The target is a protein from Planococcaceae with a bacterial transcription activator effector binding domain, and the sequence here may cover just that domain. Its site combines helices, strands and loops, mixing aromatic and aliphatic surfaces with charged side chains.

Target sequence: MPAHKSVTIRALVTRHTGIFQDYATIVPEKARSFMEKLQDTDYQAHVEVALFEPKSGIDHEEGHFYVGVLVSHQPPHPPAGMEYIEITRDYAFARGTTEEIGTLHEKLTNWMLDENLQFDLSGYIVEMYFPTETAEEVEIYLPVKTN

Starting minibinder: MSRSGRSRFLPGDPIYLYYLQEIALLQRILKELEAAPDDEETRDKIEFVKEEIDYFREQRDAVLERFKEREKQ

Folding the sequences together gives this model.
Amino acid sequence: MPAHKSVTIRALVTRHTGIFQDYATIVPEKARSFMEKLQDTDYQAHVEVALFEPKSGIDHEEGHFYVGVLVSHQPPHPPAGMEYIEITRDYAFARGTTEEIGTLHEKLTNWMLDENLQFDLSGYIVEMYFPTETAEEVEIYLPVKTN
Amino acid sequence: MSRSGRSRFLPGDPIYLYYLQEIALLQRILKELEAAPDDEETRDKIEFVKEEIDYFREQRDAVLERFKEREKQ
Repeated sequence: MPAHKSVTIRALVTRHTGIFQDYATIVPEKARSFMEKLQDTDYQAHVEVALFEPKSGIDHEEGHFYVGVLVSHQPPHPPAGMEYIEITRDYAFARGTTEEIGTLHEKLTNWMLDENLQFDLSGYIVEMYFPTETAEEVEIYLPVKTN
Repeated sequence: MSRSGRSRFLPGDPIYLYYLQEIALLQRILKELEAAPDDEETRDKIEFVKEEIDYFREQRDAVLERFKEREKQ
């Protein structure tokens, strides 16, 4: 069920830019490229993550995003071409199946409005993908303004 | 392998989320207007807000259709 809390996200990622309208093509491509590069390393990773700059208005057509994996601590030496990011922020979040992620986003957005939580355009939209024995699950995180 | 970053639905699509946020705010405004005293100005505002909601719903649905088309590729 939707919830609101302070979350620390630690990830090993690559950074990309693009026109938002192209994300359906480029985000999966960059995620695949990241995972292929990761296979050449000793890193063991279980949870894929994507972080997206929010669209802030009608005229904001291009942004940046990250693709990568969650890590439990800062690596001493990130693999070549990768970077470590650490974000601590208030988030509204919900968990569900990847097949219904659009409905999950809509539910969380409406829940935030009902709870008088304001979307923070200065934060990242975050999605985490969890393999389970029966299905792939996703957690979505929407940044929330404090006070 | 790297399948979770390519969900069948465009998760975290900034355009999709922008439309969702606009629809949610407009629905709140509509609810407040419908609770206000009924006069000509309020009826005009209600009609305008309903048209804006329809516009953003059409834009949201178009994003979903583009994603479905790419999944078939």

The binder has an N-terminal loop and two helices. Its first helix makes most of the initial contacts, reaching from target Phe20 and Tyr23 to His105 and Phe119. All structures and outcomes here are computed at the interface, not measured. Each variant edits the binder and is compared with the reference, the best design up to that point.

Changing arginine 70 to alanine, in the second helix, increases predicted affinity. Arginine hydrogen bonds to target Thr25, whereas alanine rests against Ala24, and binder Arg6 gains a salt bridge to target Glu48. A small side chain may let the helix settle against this surface. The variant becomes the reference.

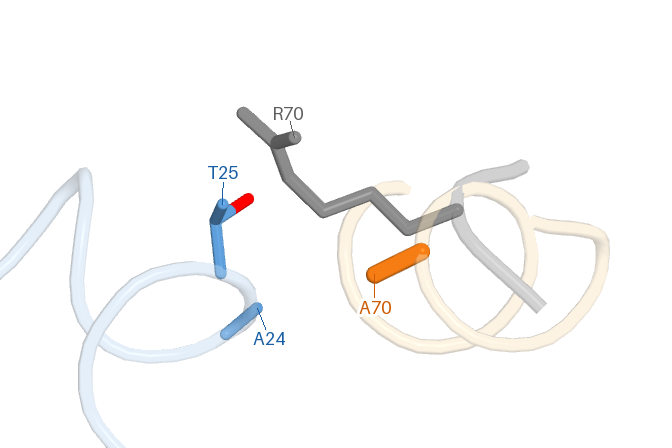
Arginine 70 to alanine beside target Ala24 and Thr25, with the old side chain gray, the new one orange and target residues blue. Each close-up shows one of several predicted models, with close polar atoms joined by dashes; the text goes by what most predictions agree on, which may be fewer bonds.

With proline 11 to threonine and glycine 12 to histidine, predicted binding is weaker. Threonine trades proline's contacts with target Val27 and Phe52 for Tyr23, Ala24 and Pro28. Histidine hydrogen bonds to target His105 and Glu127, but binder Pro14 leaves target Pro54. The loop may depend on the backbone shapes that proline and glycine allow.

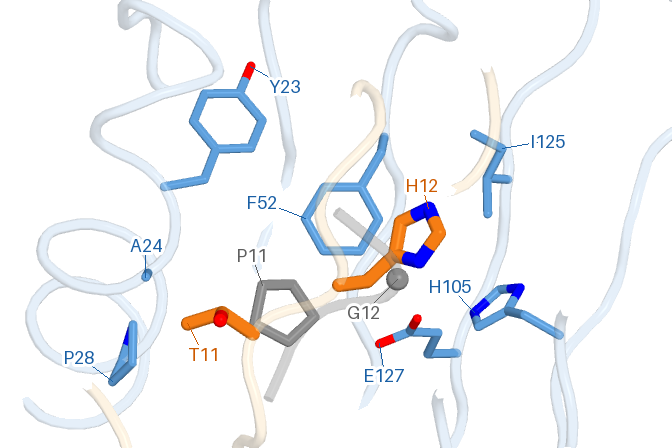
Proline 11 to threonine and glycine 12 to histidine, with target Tyr23, Phe52, His105 and Glu127.

Phenylalanine 9 to isoleucine, paired with isoleucine 15 to aspartate, comes out ahead in the prediction. Loop residue 9 gives up target Tyr129 and only grazes Ile101. In the first helix, aspartate turns a packing contact with target Lys55 into a salt bridge and touches Phe20, while binder Arg28 gains hydrogen bonds to target Asn110. Charge pairing may help, though neither edit is tested alone. Both carry forward.

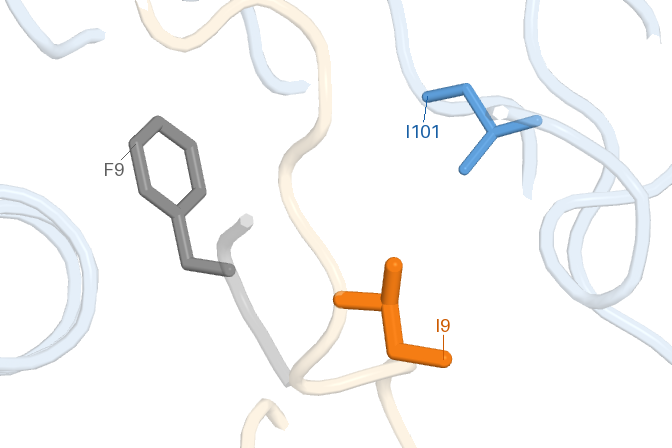
Phenylalanine 9 to isoleucine near target Ile101, with the old binder laid onto the new pose.

Serine 4 to leucine with proline 11 to threonine leaves the score about level. Unlike serine, leucine nestles against target Ala31, Ala50, Val67 and Tyr129. Threonine, however, loses proline's hold on target Ile101 and Gly102, so gains and losses may cancel. The reference stays.

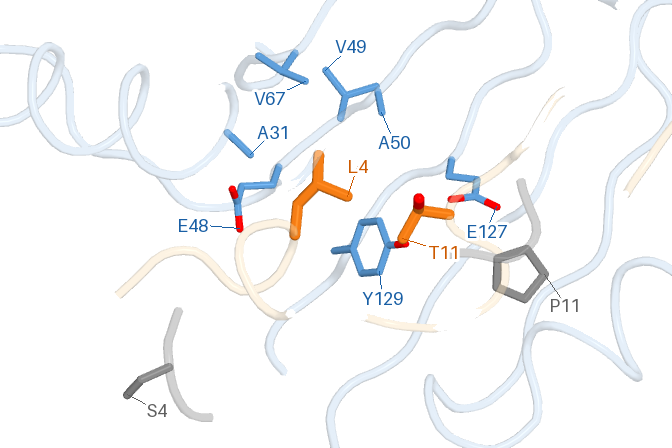
Serine 4 to leucine and proline 11 to threonine, with target Ala31, Ala50, Val67, Glu127 and Tyr129 and the old binder overlaid.

Arginine 6 to asparagine makes little difference to predicted affinity and is not kept. Arginine lies against target Tyr129 and Glu136, while asparagine merely brushes Thr98 and Glu99, suggesting that the long side chain contributes little.

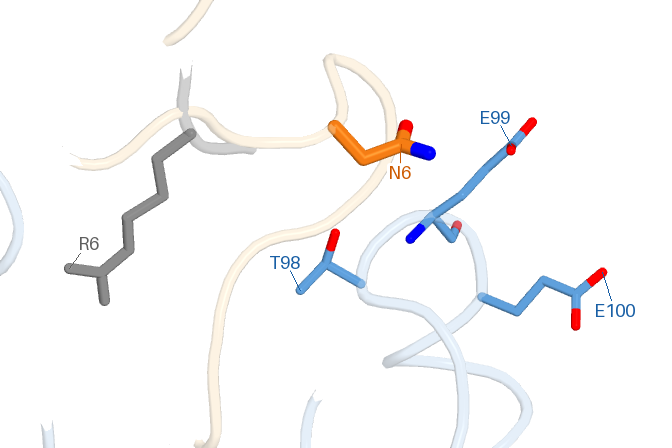
Arginine 6 to asparagine near target Thr98 and Glu99, with the old binder overlaid.

The calculation disfavors proline 11 to alanine combined with arginine 28 to tyrosine. Alanine keeps target Ile101 and adds a backbone hydrogen bond to His105. In the first helix, arginine hydrogen bonds to target Asn110, packs on Leu113 and pairs with Asp114, but tyrosine finds no lasting partner. Losing that charged anchor is a plausible cause, though the edits are not separated.

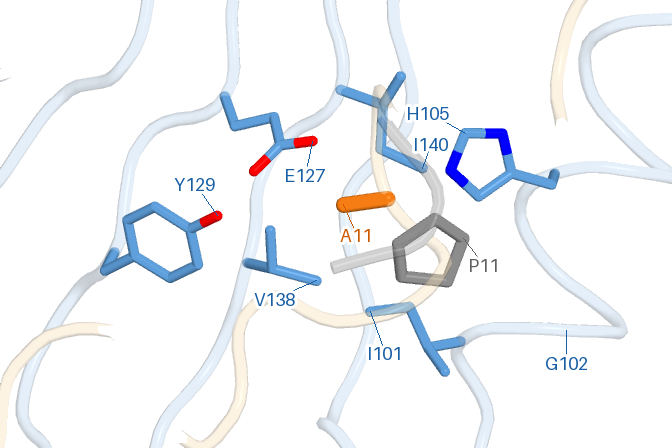
Proline 11 to alanine among target Ile101, His105, Glu127 and Ile140.

When arginine 6 to asparagine is joined by arginine 43 to glutamate, predicted binding is essentially unchanged, as is the reference. Asparagine exchanges arginine's packing for a backbone hydrogen bond to target Arg32. Position 43, in the second helix, stays clear of the target with either charge.

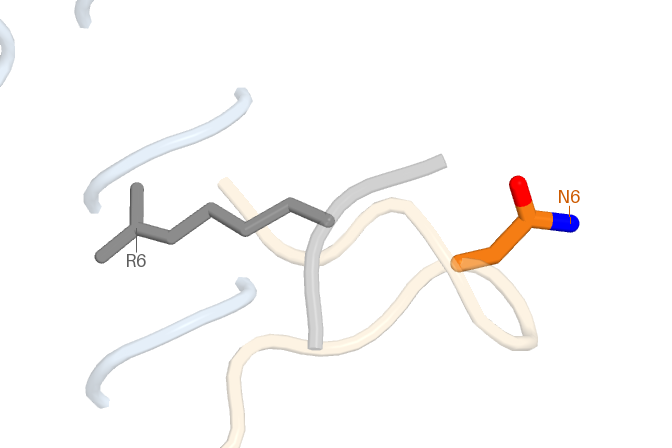
Arginine 6 to asparagine with the old binder overlaid and no target residue near enough to draw.

Leucine 17 to isoleucine, in the first helix, roughly ties with the reference. Both touch target Ile125, but isoleucine swaps Phe119 and Leu142 for His105. This largely nonpolar patch appears to accept either shape, and leucine stays.

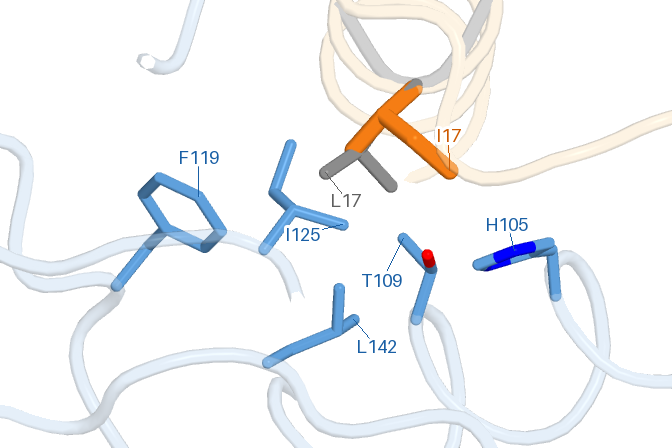
Leucine 17 to isoleucine with target His105, Phe119, Ile125 and Leu142.

Predicted affinity decreases sharply with proline 14 to aspartate and phenylalanine 67 to tyrosine. Proline, at the start of the first helix, fits against target Phe20, Tyr23, Phe52, Pro54 and Lys55. Aspartate retains only Phe20 and Tyr23, and the binder shifts. A charge probably suits this aromatic pocket poorly, though tyrosine 67, still touching target Ala24, may share the blame.

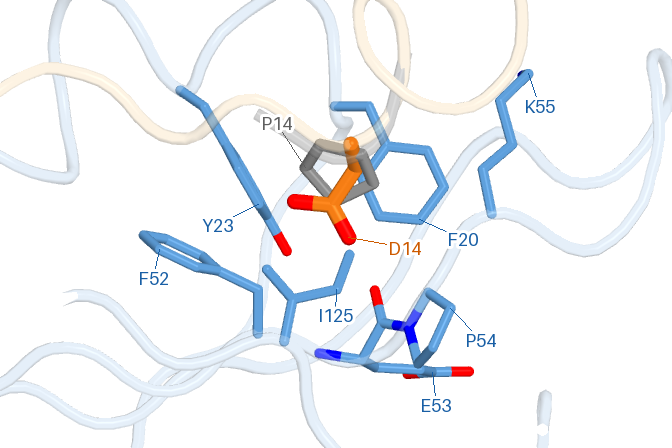
Proline 14 to aspartate among target Phe20, Tyr23, Phe52, Pro54 and Lys55.

Leucine 10 to tryptophan plus aspartate 15 to tyrosine is far inferior by the score. Tryptophan replaces leucine's packing on target Val27 and Tyr129 with an Ile101 contact and a backbone hydrogen bond to Tyr129. Tyrosine touches target Lys55 but cannot form the salt bridge. The pose moves, perhaps to accommodate the larger rings, and binder Tyr18 loses its hydrogen bond to the target's Ile58 backbone.

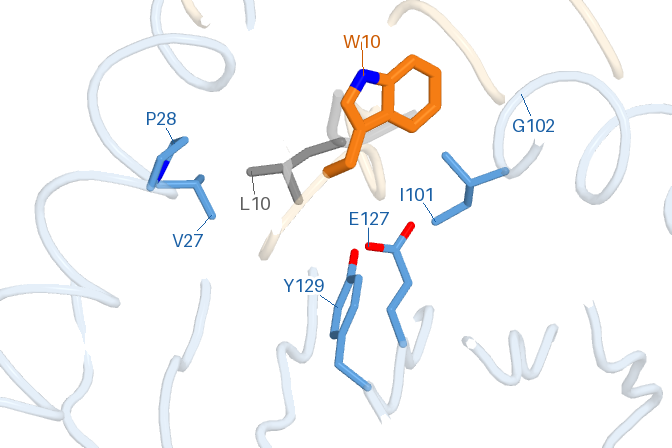
Leucine 10 to tryptophan with target Val27, Ile101 and Tyr129.

Arginine 3 to aspartate with serine 7 to threonine has no clear effect on the prediction and is set aside. The salt bridge from position 3 to target Glu48 disappears, and threonine skims target Pro28 where serine has no steady contact. That charge pair near the chain's end seems dispensable.

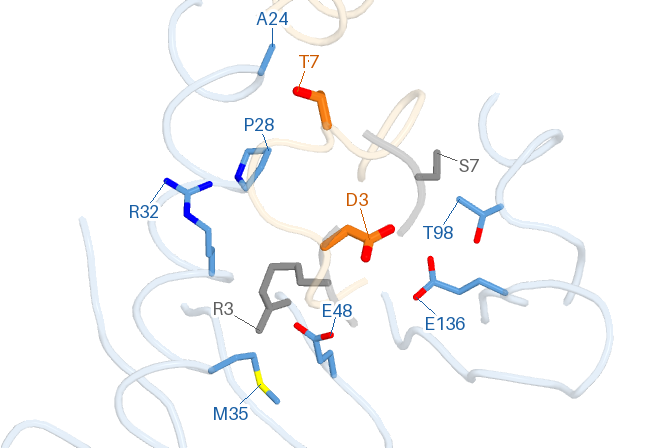
Arginine 3 to aspartate and serine 7 to threonine, with target Pro28, Arg32 and Glu48.

For arginine 6 to asparagine together with aspartate 13 to glycine, predicted binding is stronger. Asparagine leaves target Tyr129 and Glu136 and lightly touches Met35 and Glu48, while glycine drops aspartate's faint contacts with Phe20, Tyr23 and Ala24. The loop rearranges: binder Arg8 pairs with target Glu136, Ile9 packs on Tyr129 and Leu10 reaches Thr98, although binder Asp15 loses its salt bridge. Since the asparagine edit alone is neutral, glycine probably drives the gain, perhaps by freeing the turn into the helix. This is the new reference.

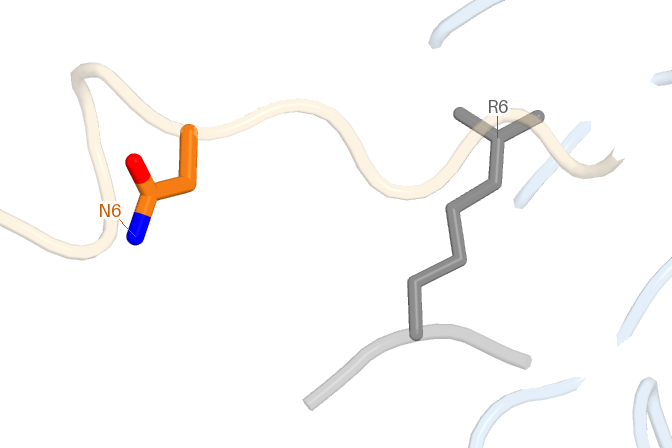
Arginine 6 to asparagine, overlaid with the old binder, with no target residue within drawing distance.

Isoleucine 9 to leucine and leucine 10 to isoleucine come out behind in the prediction. Isoleucine 9 now sits against target Ala31, Glu48, Ala50, Val67 and Tyr129, whereas leucine there reaches only Pro28. Position 10 loses target Thr98 and its backbone hydrogen bond to Tyr129. The composition is identical, so side-chain branching seems to matter here.

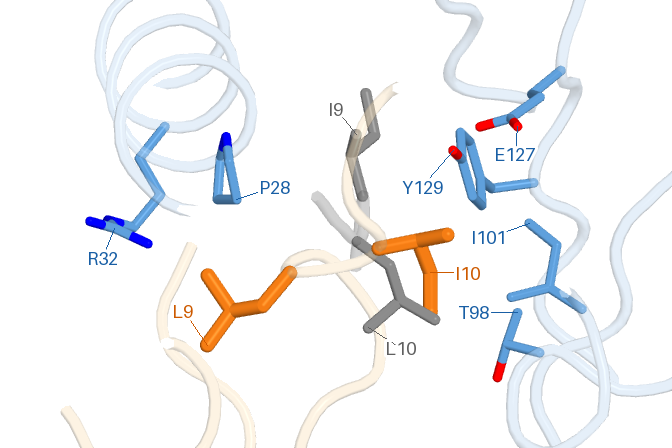
Isoleucine 9 to leucine and leucine 10 to isoleucine, with target Pro28, Thr98, Ile101 and Tyr129, and the old binder overlaid.

Leucine 20 to tyrosine with glutamine 27 to phenylalanine, both in the first helix, is strongly disfavored by the calculation. Leucine lies on target His105 and Glu106, but tyrosine moves to Thr109, and position 27 has no steady target contact either way. The binder shifts, pulling its Pro14 off target Phe20 and Pro54. Tyrosine may be too large for this spot.

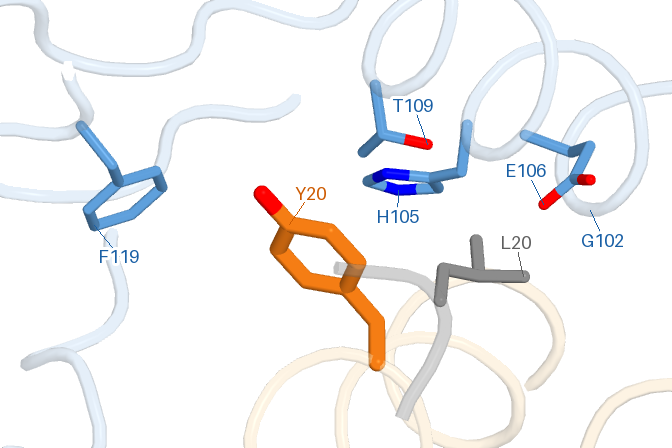
Leucine 20 to tyrosine with target His105, Glu106 and Thr109.

Phenylalanine 67 to leucine makes predicted binding much weaker. Phenylalanine rests on target Ala24, and with leucine no reliable pose emerges. That small contact hardly explains the loss, so the ring may also support the binder's own shape.

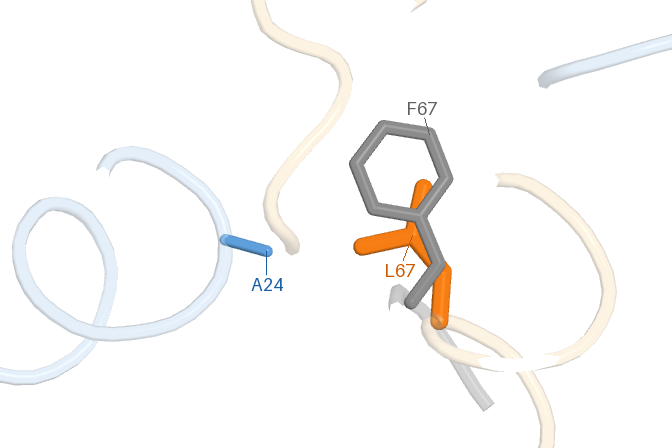
Phenylalanine 67 to leucine beside target Ala24.

With tyrosine 16 to threonine and glutamine 21 to methionine, predicted affinity decreases. Tyrosine packs on target Gly102 and hydrogen bonds to its backbone, which threonine seems too short to reach. Methionine keeps glutamine's contacts with target Thr109 and Phe119 and adds Met112 and Leu113, but this apparently does not compensate.

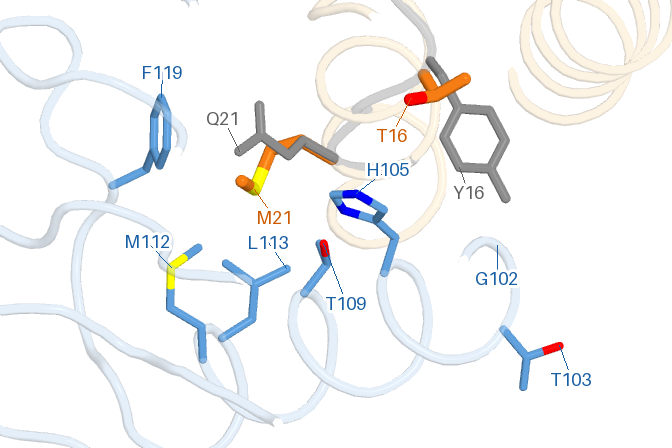
Tyrosine 16 to threonine and glutamine 21 to methionine, with target Gly102, Thr109, Met112, Leu113 and Phe119.

The best design overall carries arginine 6 to asparagine, phenylalanine 9 to isoleucine, aspartate 13 to glycine, isoleucine 15 to aspartate and arginine 70 to alanine. It is far superior to the start by the score, with a confidently predicted interface.

Final sequence: MSRSGNSRILPGGPDYLYYLQEIALLQRILKELEAAPDDEETRDKIEFVKEEIDYFREQRDAVLERFKEAEKQ

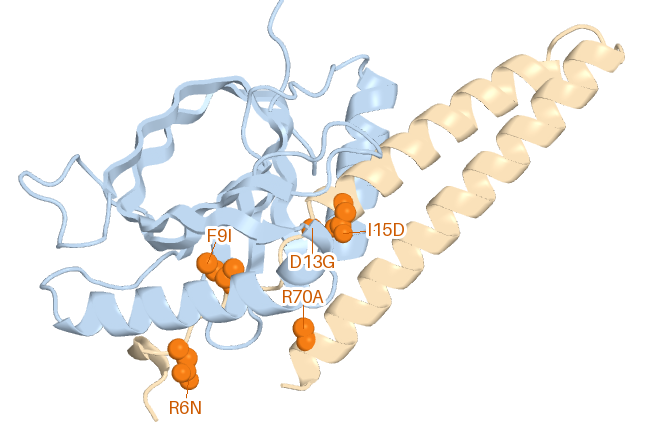
The final complex, with the target pale blue, the binder pale orange and side chains that differ from the start as orange spheres.

The predictions favor a binder loop with Ile9 against target Ala31, Ala50, Val67 and Tyr129, Leu10 against Ile101 and Tyr129, and a flexible Gly13. In the first helix, they favor Pro14 in the target's aromatic pocket, an aliphatic residue 17 on target Ile125, and a compact Leu20 on target His105. Polar anchoring comes from binder Tyr16 and Tyr18, which bond to the target backbone, and from binder Arg28, which meets target Asn110 and Asp114. The second helix does best with Phe67 and a small residue 70 over target Ala24.

The calculation argues against leucine at binder position 67. On the less certain evidence of paired edits, it also disfavors bulky rings at 10, 15 and 20, a charge at 14, reversed branching at 9 and 10, and removal of Tyr16 or Arg28.